# Nanobody design against a bacterial DUF6194 domain-containing protein

The target was a DUF6194 domain-containing protein from bacteria.

Target sequence: MTPEEIIQYVCNALPGVVPKASWGETSLFYNPGRLLPNGVYFCTLKQHNGENDKASNLDREGVFRVAIGLNPKTYVRLFGQKPARPGKGDIVATDHDFKMLNELMPHPIYAWMSWVQILSPSRDKFEGVFPLIEEAHQEAVKKFEKKTANNSVATERFDSVD

Starting nanobody, numbered sequentially rather than by an antibody scheme: QVQLQESGGGLVQAGGSLRLSCAASGNIFIIFYSGWYRQAPGKERELVASIFSINRIKYADSVKGRFTISRDNAKNTVYLQMNSLKPEDTAVYYCAAKALVPVRSRRSSVKIEDYWGQGTQVTVSS

The two are predicted to dock like this:
Amino acid sequence: MTPEEIIQYVCNALPGVVPKASWGETSLFYNPGRLLPNGVYFCTLKQHNGENDKASNLDREGVFRVAIGLNPKTYVRLFGQKPARPGKGDIVATDHDFKMLNELMPHPIYAWMSWVQILSPSRDKFEGVFPLIEEAHQEAVKKFEKKTANNSVATERFDSVD
Amino acid sequence: QVQLQESGGGLVQAGGSLRLSCAASGNIFIIFYSGWYRQAPGKERELVASIFSINRIKYADSVKGRFTISRDNAKNTVYLQMNSLKPEDTAVYYCAAKALVPVRSRRSSVKIEDYWGQGTQVTVSS
């Protein structure tokens, strides 16, 4: 599948998804009606290496990353204990080959936050991991609702006169 | 180990209705595909209806408008509502699923596995 096919699939399947592209990366946000400046992102697609993001070598022709922000319980069911946060410019300490295509694995930088990746997935593999994207979207909905509920409470209007 | 158990088959008169159920049990992680297949005597097994996630439902042309597939994720159960049944619908109906199975390894932590039920007989009399 192409990045564009994946973005369209997710936007058609899940409500309130707003893609935002920047520098060869597209972030999928939950932001229905664009009520917040960005909303809550839950999935990203990246087509090129970044300054501190080269472990997957995304600069290979036709290679891209689909990254998914899992809840911690789902990550642990897949991969066991989350790795420690790496130092700047370093990667997480797991045994995975982060250049491997079409395989779900920890994110080389953000697995300590329960992020996972799959590089250039086939249609079958993408459809198999789509339930993980769906769960990540559900967590983003919960976070968004908390932000909007808190903003409603926080916007009780008391002037500086108080 | 995942197991699929069909129920709801039986004998029904033409024009009648049946509802098939397929309950999944065992060490399930995520089922992302569910399907109903049927096999009449002397014929090959054919797809009747399938559901991938919430976004993709497919029906065989011969059952469109009469059959409805649905899923209850809380019960890990998929249903086939069969209305306006015809004698040509007589077959053994099989439930199928594809699931993610967690497998810890150096290269991948998931596998896609296919599962089949044992089948339930549907007989439609004229």

All structures and binding changes were predicted computationally, not measured.

## 1. Arg56Asn

Arg56Asn left the binder's predicted potency about the same. In CDR2, Arg56 had formed a salt bridge with target Glu127 while lying near the like charge of target Arg123; asparagine made no lasting contact. Losing an attraction and a repulsion together may have evened out. The starting design remained the reference, the best design so far.

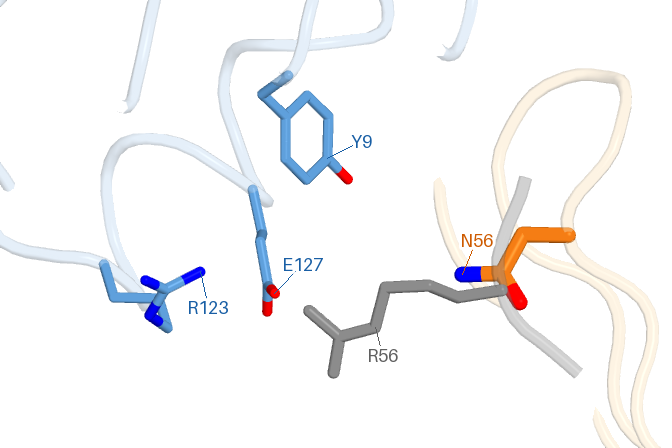
Arg56Asn near target Tyr9, Arg123 and Glu127, with the old side chain in gray, the new one in orange and target residues in blue. The close-ups each come from a single predicted structure, whose polar contacts are dashed; the text follows the consensus of the predictions, so the two can differ.

## 2. Ser108Pro

With Ser108Pro, the binder was predicted to bind more readily. The CDR3 serine had no stable partner, whereas proline rested against target Phe79 and made a backbone hydrogen bond to target His96. Neighboring binder Arg107 also gained contact with that histidine. Proline's ring offers nonpolar surface and restricts the backbone, either of which may have helped seat the loop. This candidate became the reference.

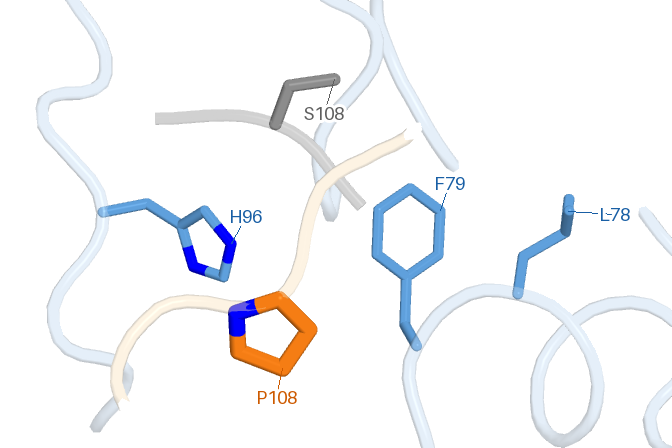
Ser108Pro near target Leu78, Phe79 and His96, with the old binder superposed on the new pose.

## 3. Pro108Ile

Pro108Ile was expected to impair binding. Isoleucine kept neither the packing against target Phe79 nor the backbone hydrogen bond to target His96. Hydrophobicity alone therefore seemed insufficient here, and proline's compact shape may have fitted better. The reference kept Pro108.

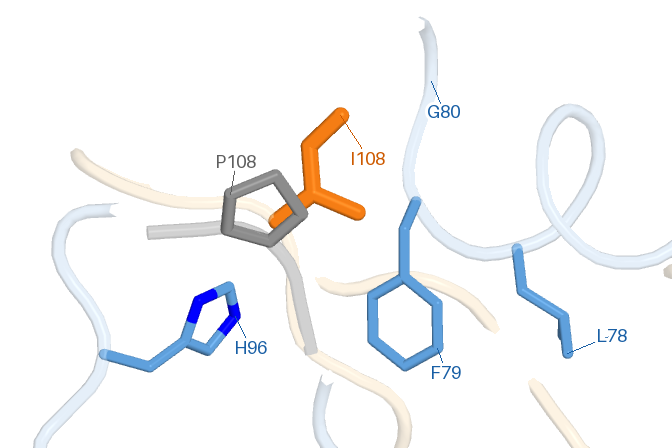
Pro108Ile beside target Leu78, Phe79, Gly80 and His96.

## 4. Phe32Tyr + Phe52Met

Phe32Tyr + Phe52Met was favorable for predicted binding. In CDR1, Tyr32 covered target Glu127, Gly128 and Pro131 as phenylalanine had, and in CDR2, Met52 stayed against target Glu127. Elsewhere, binder Val110 gained contact with target Phe79, and binder Leu100 lost target Val129.

Tyrosine's hydroxyl may have suited the acidic surroundings, but the contacts did not clearly explain the gain or assign it to either mutation. Both were carried forward.

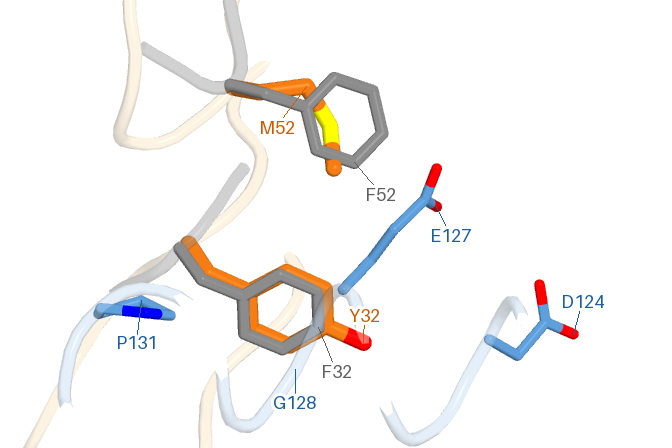
Phe32Tyr + Phe52Met with target Asp124, Glu127, Gly128 and Pro131.

## 5. Phe29Trp + Pro108Val

Phe29Trp + Pro108Val rendered the binder far less potent in the prediction. In CDR1, Phe29 had leaned on target Arg77 and Leu78; tryptophan kept the arginine and added a backbone hydrogen bond to it, but lost the leucine. Binder Val108 preserved proline's contacts with target Phe79 and His96.

These modest changes did not account for so large a drop, although a bulkier ring or a looser CDR3 could have contributed. Neither mutation was kept.

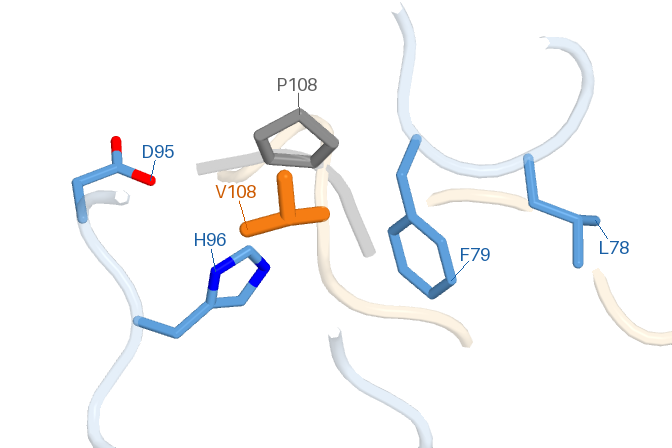
Pro108Val near target Leu78, Phe79, Asp95 and His96.

## 6. Tyr32Phe + Pro102Ala + Pro108Gly + Val110Ala

With Tyr32Phe + Pro102Ala + Pro108Gly + Val110Ala, the modelled binder bound less readily. Binder Phe32 kept tyrosine's partners, and Ala102 in CDR3 still met target Leu78. Binder Gly108 held the backbone bond to target His96 but lost target Phe79. Binder Ala110 exchanged target Leu78 and Phe79 for packing and a backbone hydrogen bond with target Leu104.

Nearby, binder Arg106 gained hydrogen bonds to the backbone of target Ala93 and Asp95, while binder Arg107 left target His96. The new bonds may not have repaid the lost hydrophobic cover. The reference was unchanged.

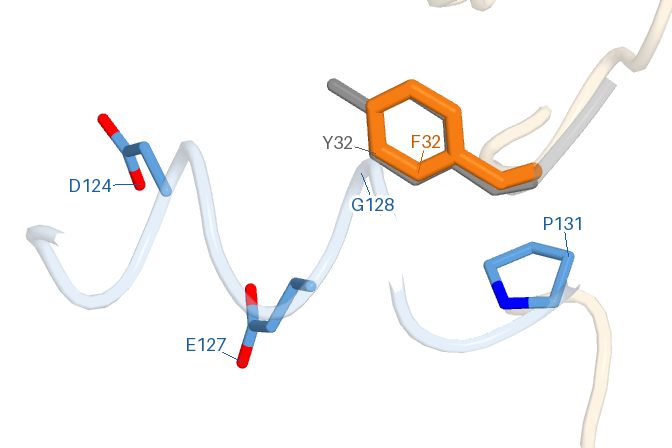
Tyr32Phe with target Asp124, Glu127, Gly128 and Pro131.

## 7. Ile30Thr + Ile54Leu + Leu100Trp

Ile30Thr + Ile54Leu + Leu100Trp was predicted to impair binding. In CDR1, position 30 gave up target Pro131 and only brushed target Leu78. In CDR2, the previously unengaged position 54 grazed target Ala13 and Glu134. In CDR3, Trp100 stayed on target Gly128, hydrogen-bonded to its backbone, and traded target Leu132 for Leu104.

Binder Phe29 and Pro102 both lost their packing against target Leu78, which may have outweighed the gains. The candidate was set aside.

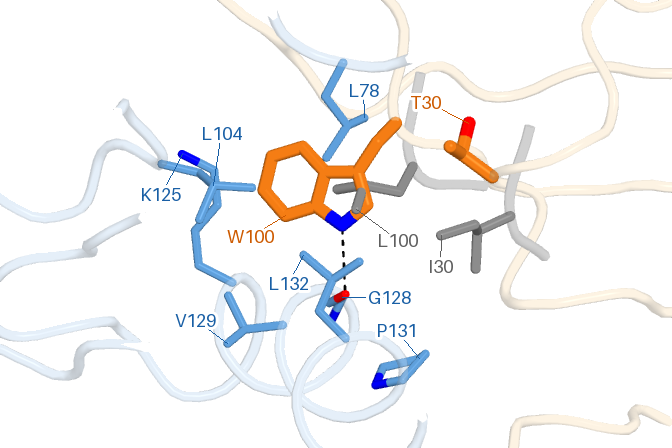
Leu100Trp + Ile30Thr among target Leu78, Leu104, Gly128, Pro131 and Leu132.

## 8. Ile28Gly + Ser53Gly + Leu100Trp

Ile28Gly + Ser53Gly + Leu100Trp was favorable for computed binding. Binder Leu100 had contacted target Gly128 and Leu132. Tryptophan kept both, reached target Leu78, Leu104, Lys125 and Val129, and hydrogen-bonded to the backbone of target Gly128. Gly28 in CDR1 only skimmed target Arg77, as Gly53 in CDR2 did target Pro131 and Glu134.

The pose shifted: binder Ile30 moved from target Pro131 to Arg77 and Leu78, which binder Phe29 vacated, and binder Ile54 gained a backbone hydrogen bond to target Glu134. The glycines may have let the indole settle into this largely hydrophobic patch, though no mutation was isolated. All three entered the reference.

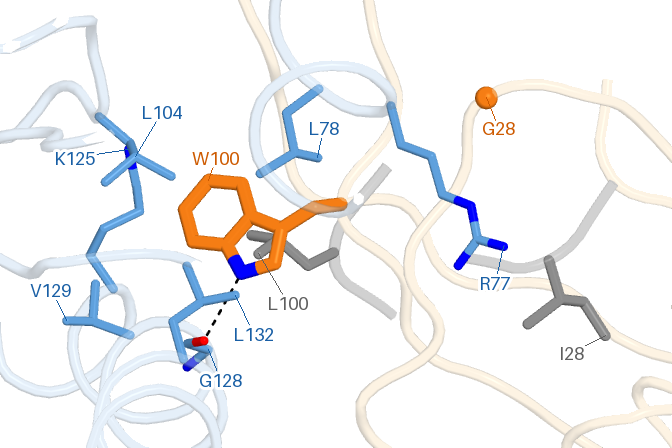
Leu100Trp + Ile28Gly with target Arg77, Leu78, Leu104, Lys125, Gly128, Val129 and Leu132.

## 9. Tyr32Leu + Gly53Phe

Tyr32Leu + Gly53Phe rendered the modelled binder far less potent. Binder Leu32 retained target Gly128 and Pro131 but lost Glu127, while binder Phe53 pressed against target Pro131 and Glu135. Binder Met52 parted from target Glu127, binder Pro108 from target Phe79, and binder Ile54 lost its hydrogen bond to target Glu134. Such scattered losses suggested that the added bulk, the missing tyrosine ring, or both had disturbed the overall fit. The reference stood.

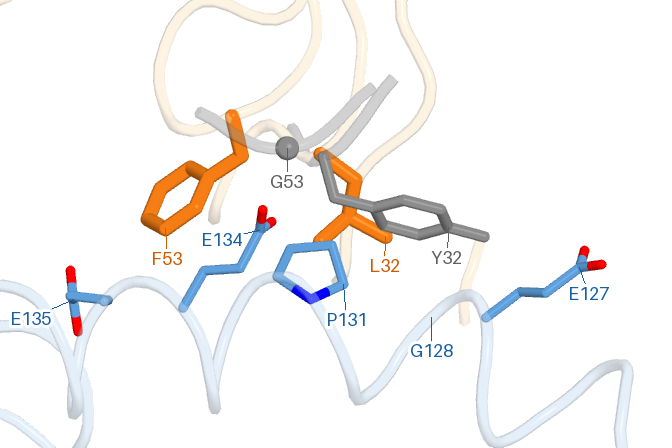
Tyr32Leu + Gly53Phe along target Glu127, Gly128, Pro131, Glu134 and Glu135.

## 10. Tyr32Arg + Gly53Asp + Arg107Asn + Ile112Phe

With Tyr32Arg + Gly53Asp + Arg107Asn + Ile112Phe, the binder was expected to bind far less readily. It could not be placed reliably, so its new contacts were unknown. Previously, binder Tyr32 had covered target Glu127, Gly128 and Pro131, binder Arg107 had met target His96, and Ile112 in CDR3 had grazed target Lys125 and Gly128. An aspartate at binder position 53 might have been repelled by target Glu134, but this was only one possible cause. None of the mutations was kept.

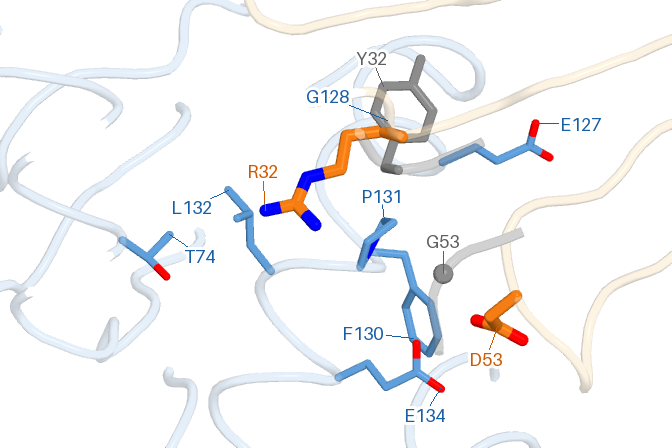
Tyr32Arg + Gly53Asp with target Glu127, Gly128, Pro131 and Glu134.

## 11. Tyr32Met + Arg56Phe + Trp100Gln

Tyr32Met + Arg56Phe + Trp100Gln was predicted to impair binding severely, and no dependable pose emerged. The mutations removed the binder's aromatic rings on either side of target Gly128, along with the arginine that had hydrogen-bonded to target Tyr9. Glutamine can donate a hydrogen bond as tryptophan does, but probably could not replace its broad nonpolar face. The reference was retained.

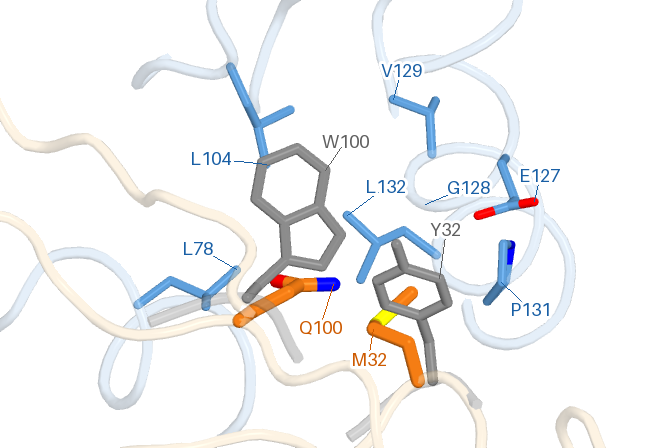
Trp100Gln + Tyr32Met overlaid on the earlier design's pose, with target Leu78, Leu104, Glu127, Gly128, Pro131 and Leu132.

## 12. Pro102Ala

Pro102Ala was favorable for predicted binding. Both side chains lay against target Leu78, so the contacts did not explain the gain; removing proline's constraint may have let CDR3 relax. The same mutation had been part of the weaker candidate 6, where its companions or the earlier background could have hidden a benefit. Ala102 joined the reference.

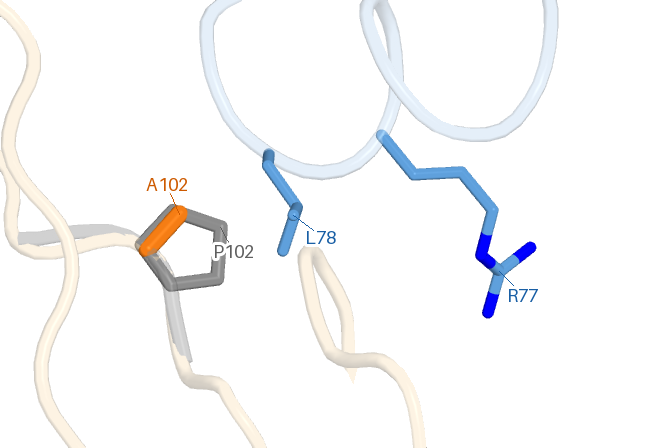
Pro102Ala beside target Arg77 and Leu78.

## 13. Ile30Thr + Met52Phe + Ile54Leu + Ile112Met

Ile30Thr + Met52Phe + Ile54Leu + Ile112Met rendered the binder more potent in the prediction. Binder Phe52 extended from target Glu127 onto Phe130 and Pro131, and binder Met112 added target Gly128 to its contact with Lys125. Binder Leu54 preserved the backbone bond to target Glu134 and the packing against Glu134 and Gln138. Binder Thr30 kept target Leu78 but released Thr74 and Arg77.

Binder Arg56 also gained a hydrogen bond to the backbone of target Ala13, while binder Trp100 lost target Val129. Ring-against-ring packing at position 52 was a plausible contributor, though not tested alone. All four mutations were carried forward.

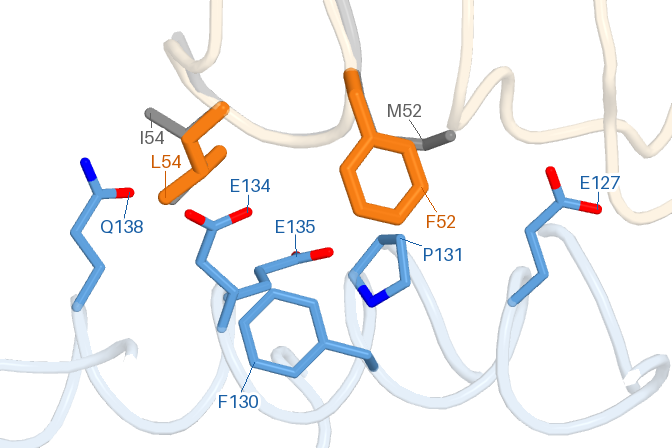
Ile54Leu + Met52Phe along target Glu127, Phe130, Pro131, Glu134 and Gln138.

## 14. Trp100Glu

With Trp100Glu, the binder was predicted to bind far less readily, and its placement became uncertain. Tryptophan had nestled among target Leu78, Leu104, Gly128 and Leu132 and bonded to the glycine's backbone. Glutamate is smaller, lacks the indole's hydrogen-bond donor and is costly to bury among leucines. This single mutation pointed to binder Trp100 as an anchor, and the reference kept it.

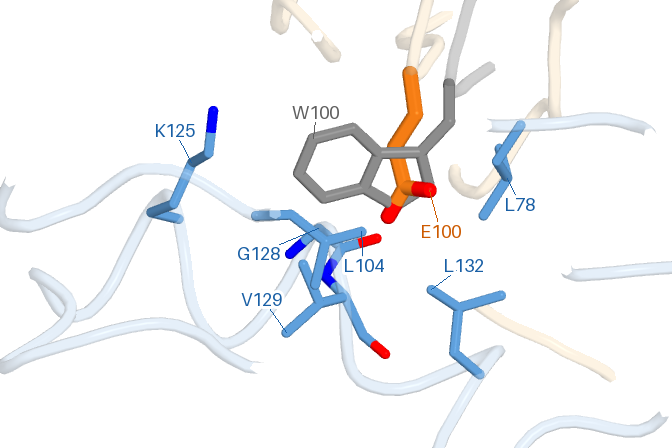
Trp100Glu with target Leu78, Leu104, Gly128 and Leu132.

## 15. Thr30Ser

Thr30Ser made essentially no difference to computed binding. Serine still touched target Leu78, suggesting that threonine's methyl group was dispensable. Binder Phe29 gained a backbone hydrogen bond to target Arg77, and binder Lys98 a salt bridge with target Glu127, without evident net benefit. Thr30 stayed in the reference.

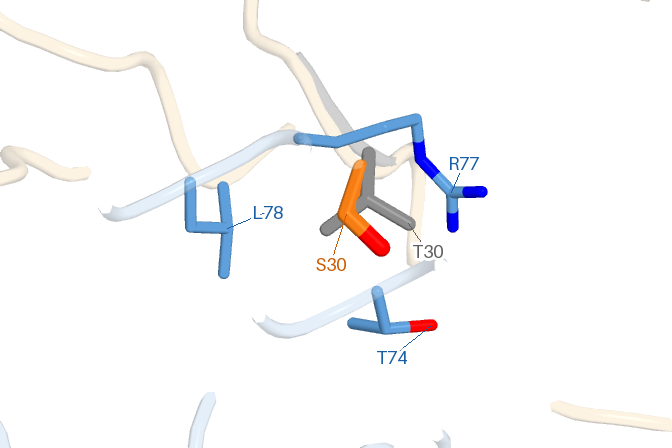
Thr30Ser near target Thr74, Arg77 and Leu78.

## 16. Thr30Val

Thr30Val was neutral for predicted binding. Replacing the hydroxyl with a methyl group extended the contact from target Leu78 to Thr74 and Arg77. The position appeared to tolerate small side chains whether polar or nonpolar, with little reward for wider contact. The reference did not change.

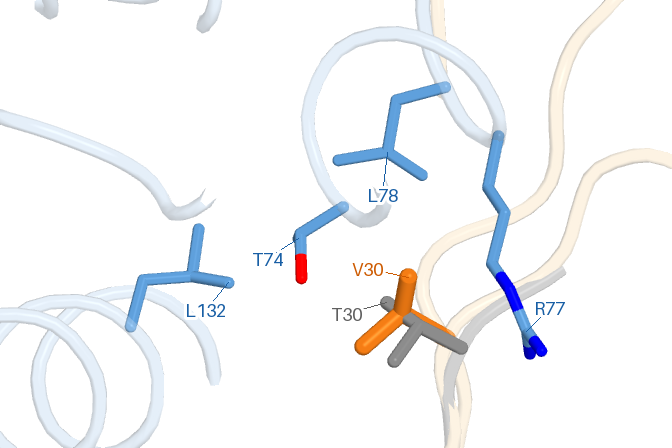
Thr30Val near target Thr74, Arg77, Leu78 and Leu132.

## 17. Thr30Pro + Leu54Phe + Arg56Tyr + Val110Ile

Thr30Pro + Leu54Phe + Arg56Tyr + Val110Ile rendered the modelled binder far less potent, with no trustworthy pose to inspect. Binder Arg56 had engaged target Ala13 and Phe130 and formed a salt bridge with target Glu134, which tyrosine could not reproduce. Proline might have bent CDR1 beside target Leu78. The larger binder residues at 54 and 110 might have crowded target Gln138 and Phe79, respectively. These causes could not be separated, and the candidate was dropped.

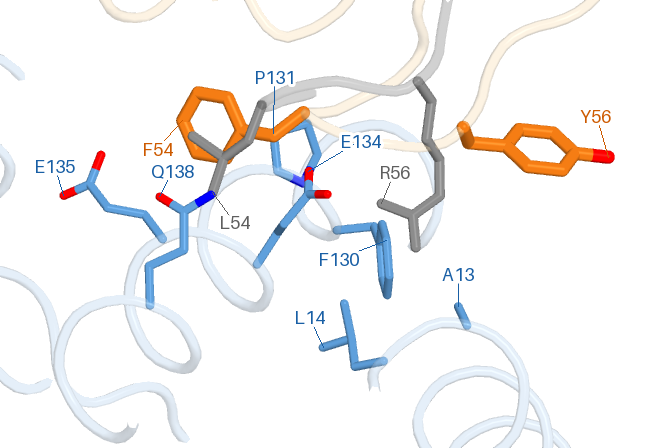
Leu54Phe + Arg56Tyr with target Ala13, Phe130, Glu134 and Gln138.

## Final design

Candidate 13 was the best overall, with a confidently modelled interface and far better predicted binding than the start. It carried Ile28Gly + Ile30Thr + Phe32Tyr + Ser53Gly + Ile54Leu + Leu100Trp + Pro102Ala + Ser108Pro + Ile112Met, position 52 having returned to phenylalanine.

Final sequence: QVQLQESGGGLVQAGGSLRLSCAASGNGFTIYYSGWYRQAPGKERELVASIFGLNRIKYADSVKGRFTISRDNAKNTVYLQMNSLKPEDTAVYYCAAKAWVAVRSRRPSVKMEDYWGQGTQVTVSS

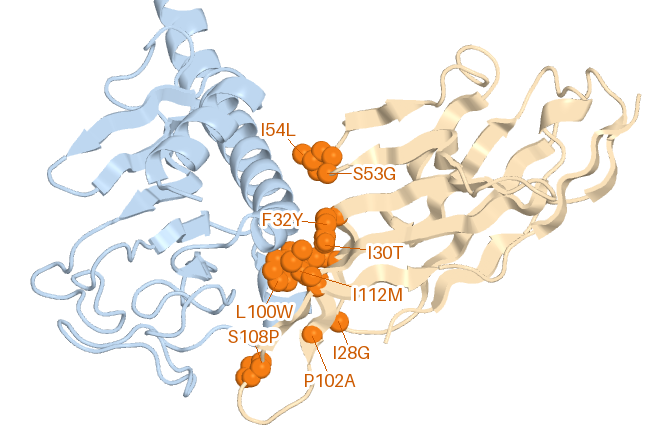
The final complex, with the target in pale blue, the binder in pale orange and side chains that differ from the start as orange spheres.

## What the predictions favored

The predictions favored a largely hydrophobic CDR3 contact centered on a tryptophan at binder position 100, set among target Leu78, Leu104 and Leu132 and hydrogen-bonded to target Gly128. It improved the design alongside glycines at 28 and 53, but not in every combination. Binder Pro108, beside target Phe79 and His96, and binder Ala102, on target Leu78, each helped individually. Binder Val110 and Met112 completed the nonpolar packing.

Along the target helix from Glu127 to Gln138, the best design placed aromatic rings at binder positions 32 and 52, an aliphatic residue with a backbone hydrogen bond at 54, and an arginine at 56 to pair with target Glu134. Binder position 30 accepted threonine, serine or valine.

The clearest substitutions to avoid were glutamate at binder position 100 and isoleucine at 108. Nonaromatic residues at 32, bulk or negative charge at 53, and aromatic residues at 56 all accompanied large predicted losses, although only in combination with other mutations.